Interviewer: The starting design is an antibody Fv against a bacterial 4a-hydroxytetrahydrobiopterin dehydratase, with each chain numbered sequentially.

Target: MNNKNIQHLLKSIPKWSLVKEEGIFKIQRCYKFKNFKQALNFTNMIGDMAENVGHHPSLLTEWGRVRVTWWSHSINGLQEIDVICAKKTDALDCF

Starting design: VH: QVQLVESGGGLVQPGRSLRLSCAASGFSFRYVIMHWVRQVPGKGLEWVSGISMTGSKIVYADFVKGRFTIARDNAKNSLFLQMNSLRAEDTALYYCAKAQIIDYRPIHGMDVWGQGTTVTVSS VL: AIQMTQSPSSLSASVGDRVTITCRTSQTVDNKLNWYQQKPGKAPKLLIYDATTLESGVPSRFSGSGYGTDFTLTISSLQPEDFATYFCQQTYSTPRAFGQGTKVEIK

Backbone model:
Amino acid sequence: MNNKNIQHLLKSIPKWSLVKEEGIFKIQRCYKFKNFKQALNFTNMIGDMAENVGHHPSLLTEWGRVRVTWWSHSINGLQEIDVICAKKTDALDCF
Amino acid sequence: QVQLVESGGGLVQPGRSLRLSCAASGFSFRYVIMHWVRQVPGKGLEWVSGISMTGSKIVYADFVKGRFTIARDNAKNSLFLQMNSLRAEDTALYYCAKAQIIDYRPIHGMDVWGQGTTVTVSS
Amino acid sequence: AIQMTQSPSSLSASVGDRVTITCRTSQTVDNKLNWYQQKPGKAPKLLIYDATTLESGVPSRFSGSGYGTDFTLTISSLQPEDFATYFCQQTYSTPRAFGQGTKVEIK
């Protein structure tokens, strides 16, 4: 994986954080909502998008918040599809 | 067939309230941004309010801020506009409209509109 | 809010004429400019989005151009069914403001 290419791409998703969990680089964003119903609706929309793309995130849904984490199991790290999916995730919560 | 149907319009006195409804069918309502747009007969279109897919983001035009409340119920495929403290200048035909979605991106072109519901505010 | 000005406010044209309607914005909206057609007693119909992209099912005689603050809707050969009022709308920012409209009369 080319780290310089990923660092460049991460500039296009400034609301996402680069994190390292158990030795694996991932990108993560927490979204806040008014209640559990909104949080669950957002979770399900991400799930539908992930199924369509064929690439899947980790989702932690709590009352009033959803934490979304993208990474690629195939390389135990980050690649372009993870950034693309982060952009698609951002689009679901915008106006 | 993709359809939006507004209801709840009527004749009311100034200072009173009305609640408009918009029933959606034929598409995945929970995946679209929704709008209210109004039109005085013989006049132009005025954007009133919009609401994001989850309801997490809500925006109002300045002339209705503090008086109108937009809401959606995705389980019932319904959009609402609660209109309080109505004034004569709120008299109009009120449309609900859905935004386009292309590849999970909201495009703010309004590709489906309802027939509208008339609100008349008069003494 | 971004101010939207259409020109002309109304026009009369004959069938077959080339018709041009302009929309000017008070600040840049990039390509986030849509065009709608509205016939009497009907809801608006989306014609063009993102300044230049023709909506599905819209005849090819309609076209849009522009970027930034100056936008144009062109009807290359006016047809009897094109008698309507045309509105521009920006979606760059909120409020999603409409222009005041341009009424096209056939004659």

How does it sit?

Designer: All structures and binding changes here are computed, not measured. Heavy Ile33, His35, Trp47, Val59 and His108, with light Thr94, surround the target's last residue, Phe95. Heavy Ser56 and Lys57 hydrogen-bond to target Asp93, and heavy Arg30 forms a salt bridge with target Asp48. This design is the first baseline.

Interviewer: Heavy Met53 rests on target Leu92, and light Arg96 grazes target Phe95. Is heavy M53S with light R96G an upgrade?

Designer: No, it's a predicted sideways move, so the baseline stays. Ser53 meets target Met45 and its backbone bonds to Asp93, while Gly96 makes no lasting contact. Heavy Ser52 gains a bond to Asp93 as heavy Lys57 loses its salt bridge, so the changes may cancel.

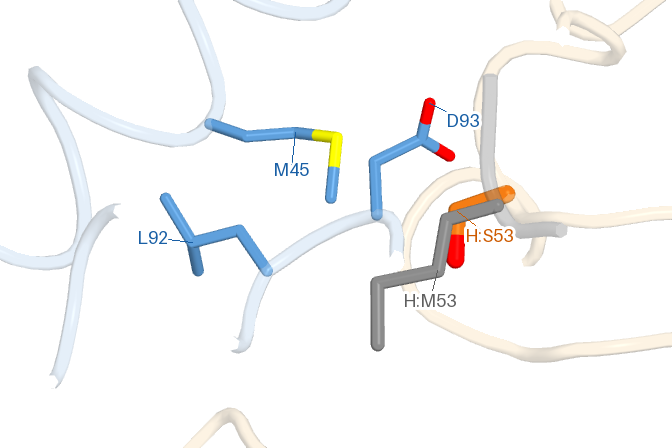
Heavy M53S near target Met45, Leu92 and Asp93, with the old side chain gray, the new orange and target residues blue. The close-ups each come from a single predicted structure, whose polar contacts are dashed; the text goes by what most predictions agree on, which may be fewer bonds.

Interviewer: Heavy Ile33, light Thr94 and, faintly, light Arg96 touch target Phe95. Predict the consequence of heavy I33P with light T94L and R96N.

Designer: Probably much weaker engagement, with no reliable pose. Changing three of Phe95's neighbours may distort its pocket.

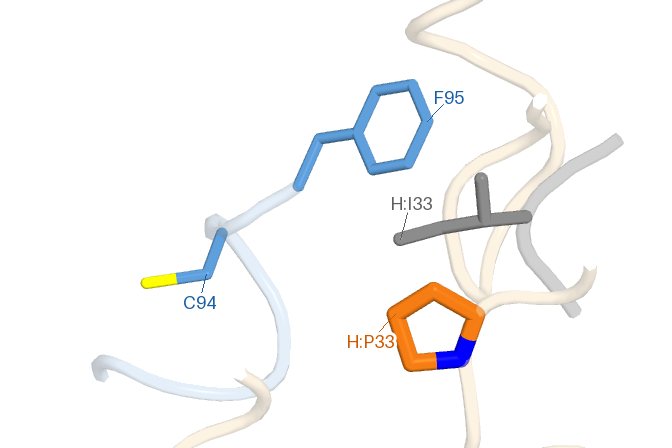
Heavy I33P near target Cys94 and Phe95.

Interviewer: Heavy Tyr31 brushes target Met45 and Asp48, and heavy Pro106 lies against target Cys94. Do Y31V and P106H improve or worsen binding?

Designer: They worsen predicted binding sharply, leaving the placement uncertain. Valine may be too short, or histidine too bulky.

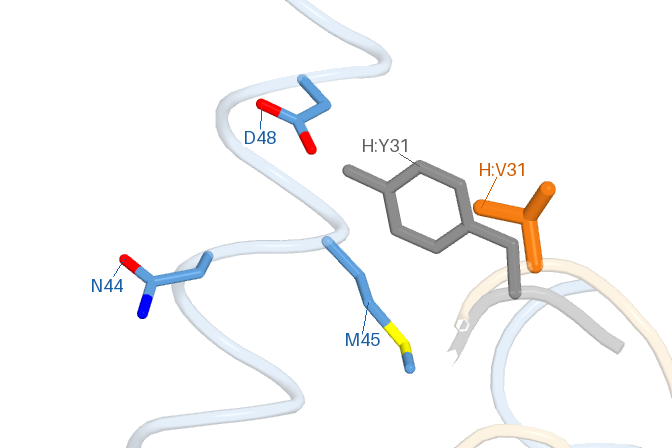
Heavy Y31V near target Asn44, Met45 and Asp48.

Interviewer: Heavy Gly50 skims target Phe95, and heavy Val59 presses against it. Does the antibody bind better with G50T and V59L?

Designer: No, far worse in the prediction, with no dependable arrangement. Both edits add bulk, possibly crowding out the ring.

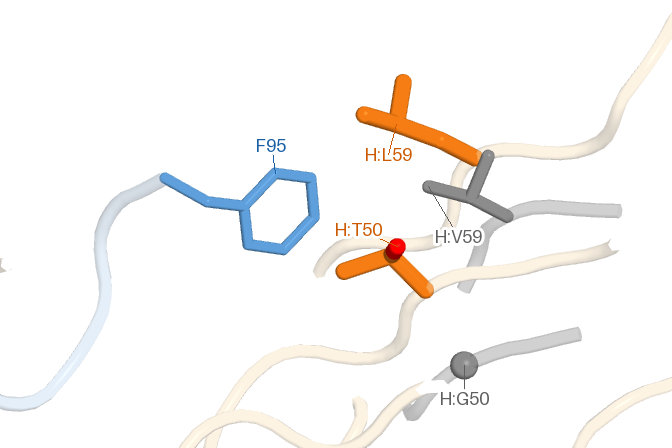
Heavy V59L and G50T around target Phe95.

Interviewer: Heavy Thr54 contacts target Phe42 and Met45. Is a design with heavy T54L and V59W, again beside target Phe95, predicted to bind more strongly?

Designer: No, it appears to bind much more weakly and has no clear pose. Either larger side chain could overfill its site.

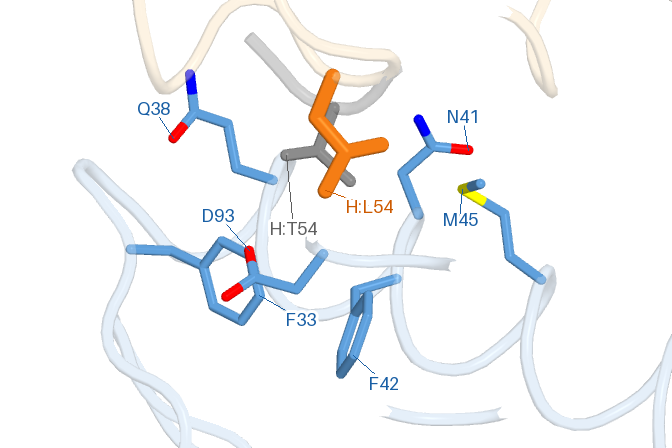
Heavy T54L among target Phe33, Gln38, Asn41, Phe42, Met45 and Asp93.

Interviewer: Heavy Gly55 has no regular contact, while heavy Lys57 holds target Asp93 by a salt bridge and a backbone bond. Are G55L and K57N an upgrade?

Designer: No, a large predicted downgrade, without a trustworthy pose. Asparagine lacks lysine's reach and charge, and leucine may crowd the loop.

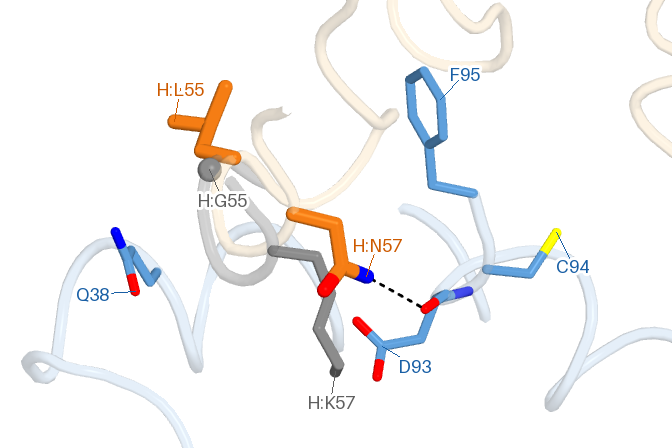
Heavy K57N and G55L near target Gln38, Asp93, Cys94 and Phe95.

Interviewer: Heavy Ile33 and Gly50 border target Phe95, and heavy Thr54 meets target Phe42 and Met45. What follows from I33K, G50W and T54M?

Designer: Probably far weaker engagement, and the complex is unresolved. A charge and a large ring plausibly spoil Phe95's pocket, though methionine may contribute.

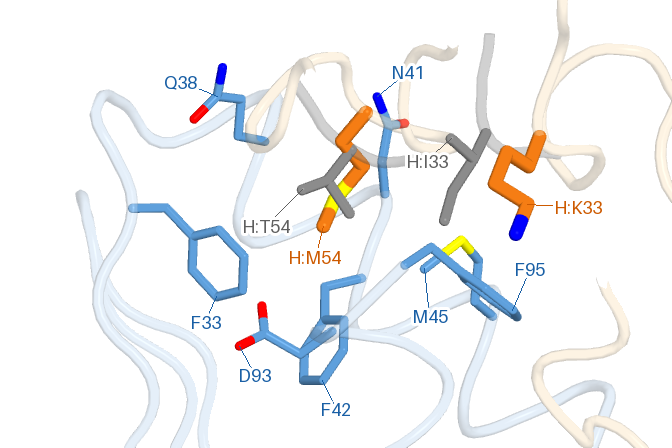
Heavy T54M and I33K with target residues including Phe42, Met45 and Phe95.

Interviewer: With heavy Thr54 still on target Phe42 and Met45, and heavy Pro106 on target Cys94, do T54V and P106A improve or worsen binding?

Designer: They improve predicted binding and make the new baseline. Val54 touches target Phe33, Asn41 and Phe42, and its backbone bonds to Gln38. Ala106 lets go of Cys94, which heavy Ile33 picks up. Valine keeps threonine's shape without the hydroxyl, which may suit the aromatic patch, but the edits share the credit.

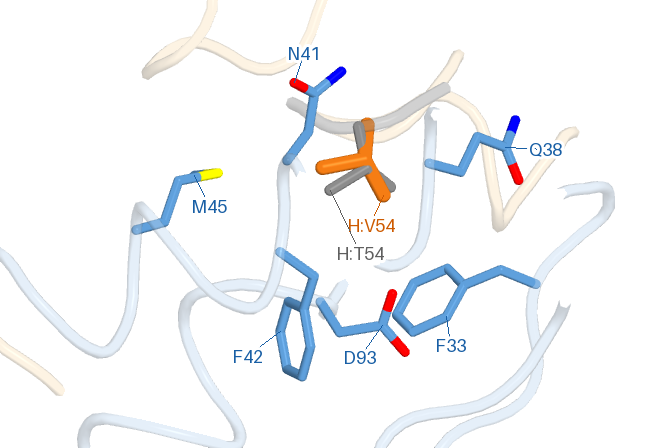
Heavy T54V among target Phe33, Gln38, Asn41, Phe42, Met45 and Asp93.

Interviewer: Heavy Lys57 grips target Asp93 but lies near target Arg29, a like charge. Heavy His108 now lacks a stable contact, and light Thr94 touches target Phe95. Is binding better with heavy K57T, heavy H108Y and light T94D?

Designer: No, it's predicted to be worse. All three new residues touch Phe95, but the lysine's bonds to Asp93 disappear. That loss, or an acid beside the nonpolar ring, may be the cost.

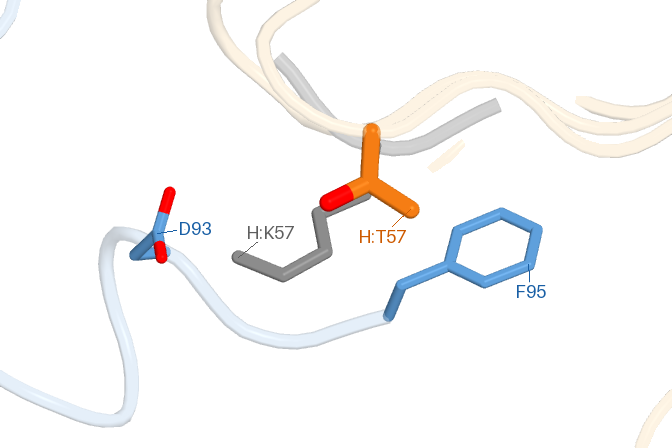
Heavy K57T near target Asp93 and Phe95.

Interviewer: Heavy Ile51 grazes target Phe95, while light Arg96 now lies against it and bonds to its backbone. Is heavy I51Y with light R96N predicted to bind more strongly?

Designer: No, it appears to bind more weakly. Tyr51 adds little, Asn96 falls out of contact, and heavy Arg30 loses its salt bridge to target Asp48. Those losses may explain it.

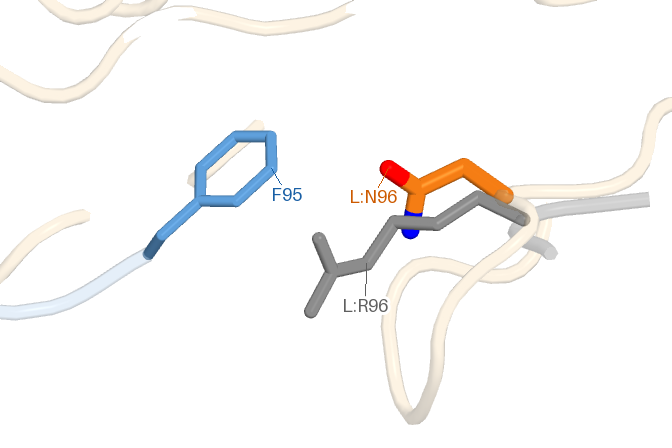
Light R96N near target Phe95.

Interviewer: Heavy Tyr31 rests on target Met45 and bonds to Asp48. Heavy Ala99 and His108 have no consistent contacts. Are Y31F, A99D and H108Y an upgrade?

Designer: Yes, a predicted upgrade, and the new baseline. Phe31 lies against target Met45, Asp48 and Leu92. Tyr108 covers target Cys94 and Phe95 and bonds to Phe95's backbone, while Asp99 stays out of contact. Better aromatic packing is a likely reason, though H108Y also appears in a weaker design.

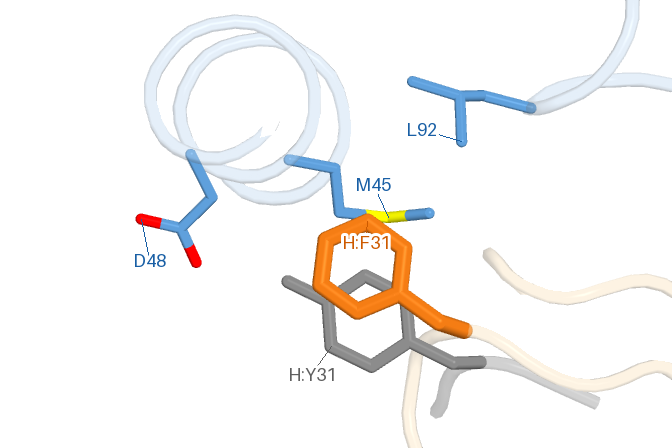
Heavy Y31F near target Met45, Asp48 and Leu92.

Interviewer: Heavy Gly50 skims target Phe95, and light Arg96 leans on it. Predict the consequence of heavy G50W with light R96Y.

Designer: Probably much weaker engagement, with no convincing pose. Every design that enlarges Gly50 fares badly, suggesting that space is needed, though each carries other edits.

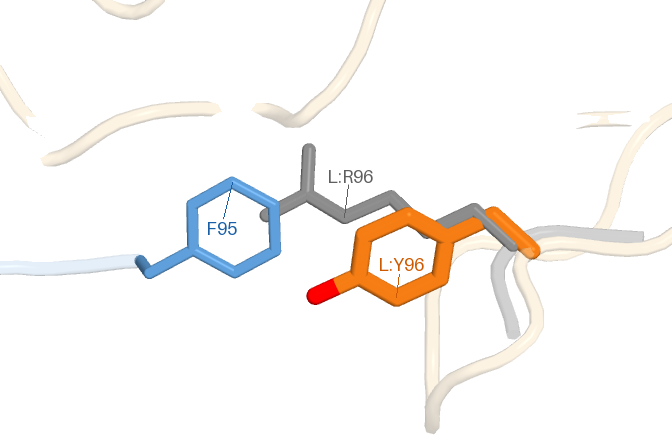
Light R96Y, laid onto the baseline's pose, near target Phe95.

Interviewer: Heavy Ser56 touches target Phe33 and bonds to Asp93, and heavy Tyr108 covers target Cys94 and Phe95. Do S56T and Y108R improve or worsen binding?

Designer: They worsen it in the prediction. Thr56 keeps serine's contacts, but Arg108 keeps none of tyrosine's, making the missing ring the likelier cause. Heavy Lys57 also loses its bond to Asp93's backbone.

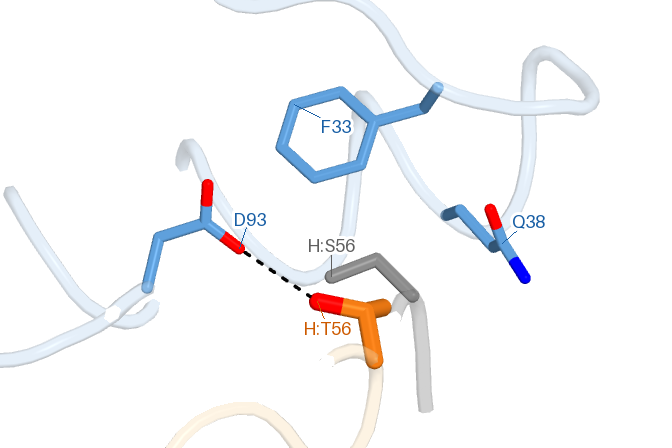
Heavy S56T near target Phe33, Gln38 and Asp93.

Interviewer: Heavy Ile33 meets target Cys94 and Phe95, heavy Ile51 brushes Phe95, and heavy Lys57 contacts Asp93 and Phe95. Is binding better with I33A, I51L and K57E?

Designer: No, far worse as modelled, with no settled pose. Glutamate would likely repel Asp93, and alanine would thin the pocket wall.

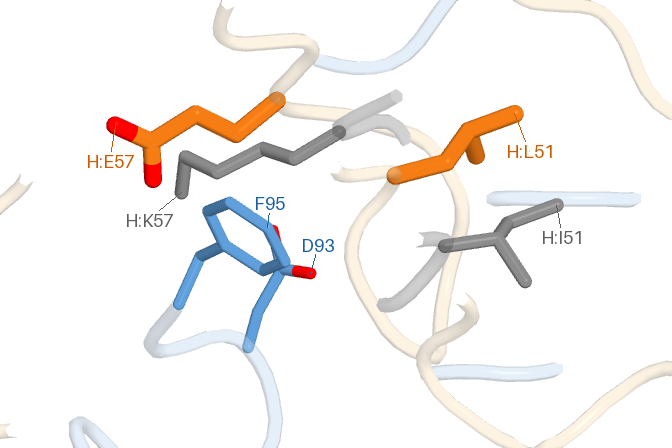
Heavy K57E and I51L near target Asp93 and Phe95.

Interviewer: Heavy Phe31 touches target Met45, Asp48 and Leu92. Heavy Ser52 grazes target Cys94 and Phe95, and heavy Asp103 pairs with target Lys88. Is the F31Y, S52T and D103G design predicted to bind more strongly?

Designer: No, it appears to bind much more weakly. Tyr31 bonds to Asp48 but leaves Leu92, Thr52 presses on Phe95, and Gly103 gives up the salt bridge. Lost packing and charge pairing may both matter.

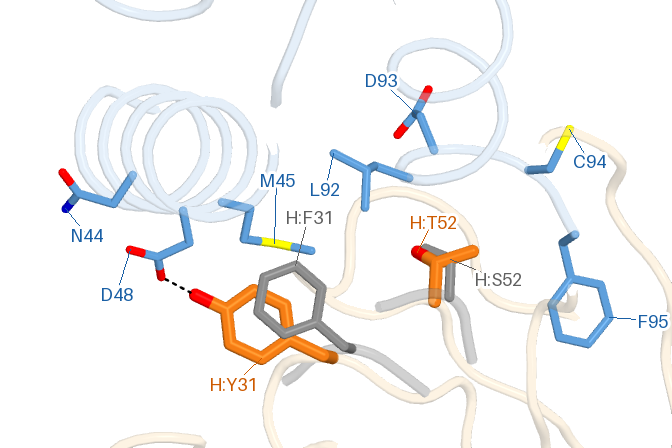
Heavy F31Y and S52T with target residues including Met45, Asp48, Leu92 and Phe95.

Interviewer: Heavy Gly55 just reaches target Gln38, and heavy Ile101 has no lasting contact. Are G55S and I101M an upgrade?

Designer: Yes, a predicted upgrade that becomes the baseline. Ser55's backbone bonds to Gln38, and Met101 reaches target Ala91, though heavy Val54 leaves Met45. Serine may steady the loop, and flexible methionine may extend the nonpolar contact.

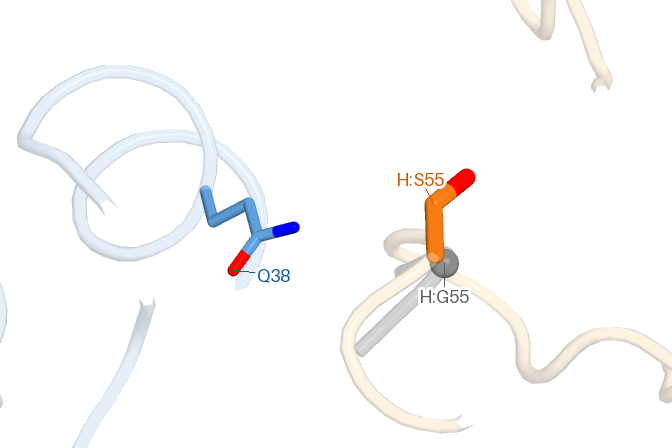
Heavy G55S near target Gln38.

Interviewer: Heavy Val54 sits against target Phe33, Asn41 and Phe42, and heavy Ser55 bonds to target Gln38. What follows from V54T and S55Q?

Designer: Probably weaker engagement. Thr54 keeps both aromatic contacts and bonds to target Asp93 but leaves Asn41, while Gln55 loses the Gln38 bond. The new bond apparently fails to compensate.

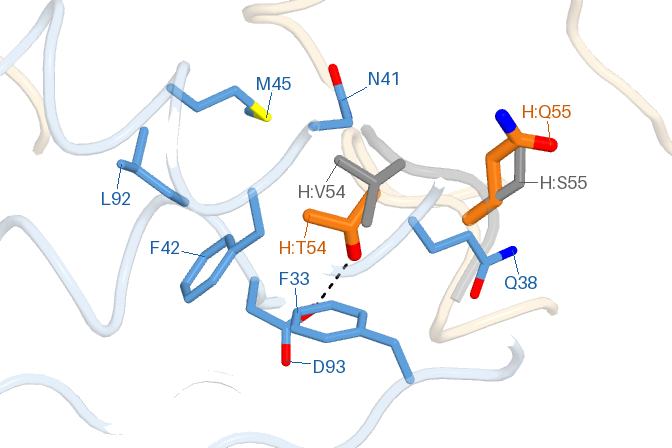
Heavy V54T and S55Q with target residues including Phe33, Gln38, Phe42 and Asp93.

Interviewer: Which design is best overall?

Designer: The one carrying heavy Y31F, T54V, G55S, A99D, I101M, P106A and H108Y, with the light chain unchanged. Its modelled interface is confident, and its predicted binding is far better than the start's.

Final design: VH: QVQLVESGGGLVQPGRSLRLSCAASGFSFRFVIMHWVRQVPGKGLEWVSGISMVSSKIVYADFVKGRFTIARDNAKNSLFLQMNSLRAEDTALYYCAKDQMIDYRAIYGMDVWGQGTTVTVSS VL: AIQMTQSPSSLSASVGDRVTITCRTSQTVDNKLNWYQQKPGKAPKLLIYDATTLESGVPSRFSGSGYGTDFTLTISSLQPEDFATYFCQQTYSTPRAFGQGTKVEIK

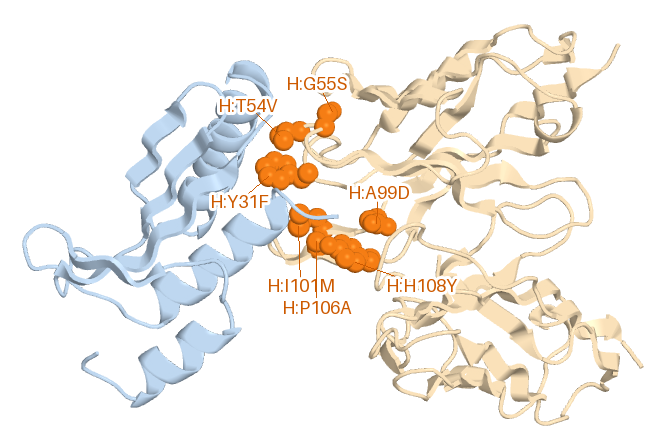
The final complex, target pale blue and binder pale orange, with changed side chains as orange spheres.

Interviewer: What does this target want from a binder?

Designer: The predictions favor a snug pocket for target Phe95, lined by heavy Ile33, His35, Trp47, Val59 and Tyr108 and light Thr94 and Arg96, with heavy Gly50 leaving room. They favor nonpolar packing from heavy Phe31 and Met53 on target Met45 and Leu92, compact heavy Val54 on Phe33 and Phe42, and heavy Met101 on Ala91.

Around these, small polar heavy Ser55 and Ser56 bond to target Gln38 and Asp93, and heavy Tyr104 bonds to target Asn52. Charges are matched: heavy Arg30 with target Asp48, heavy Lys57 with target Asp93, and heavy Asp103 with target Lys88.

With the caution that edits always come in groups, the predictions argue against extra bulk at heavy 50, 54 or 59, long side chains at heavy 55, replacing heavy Ile33 or Lys57, and new charges against target Phe95.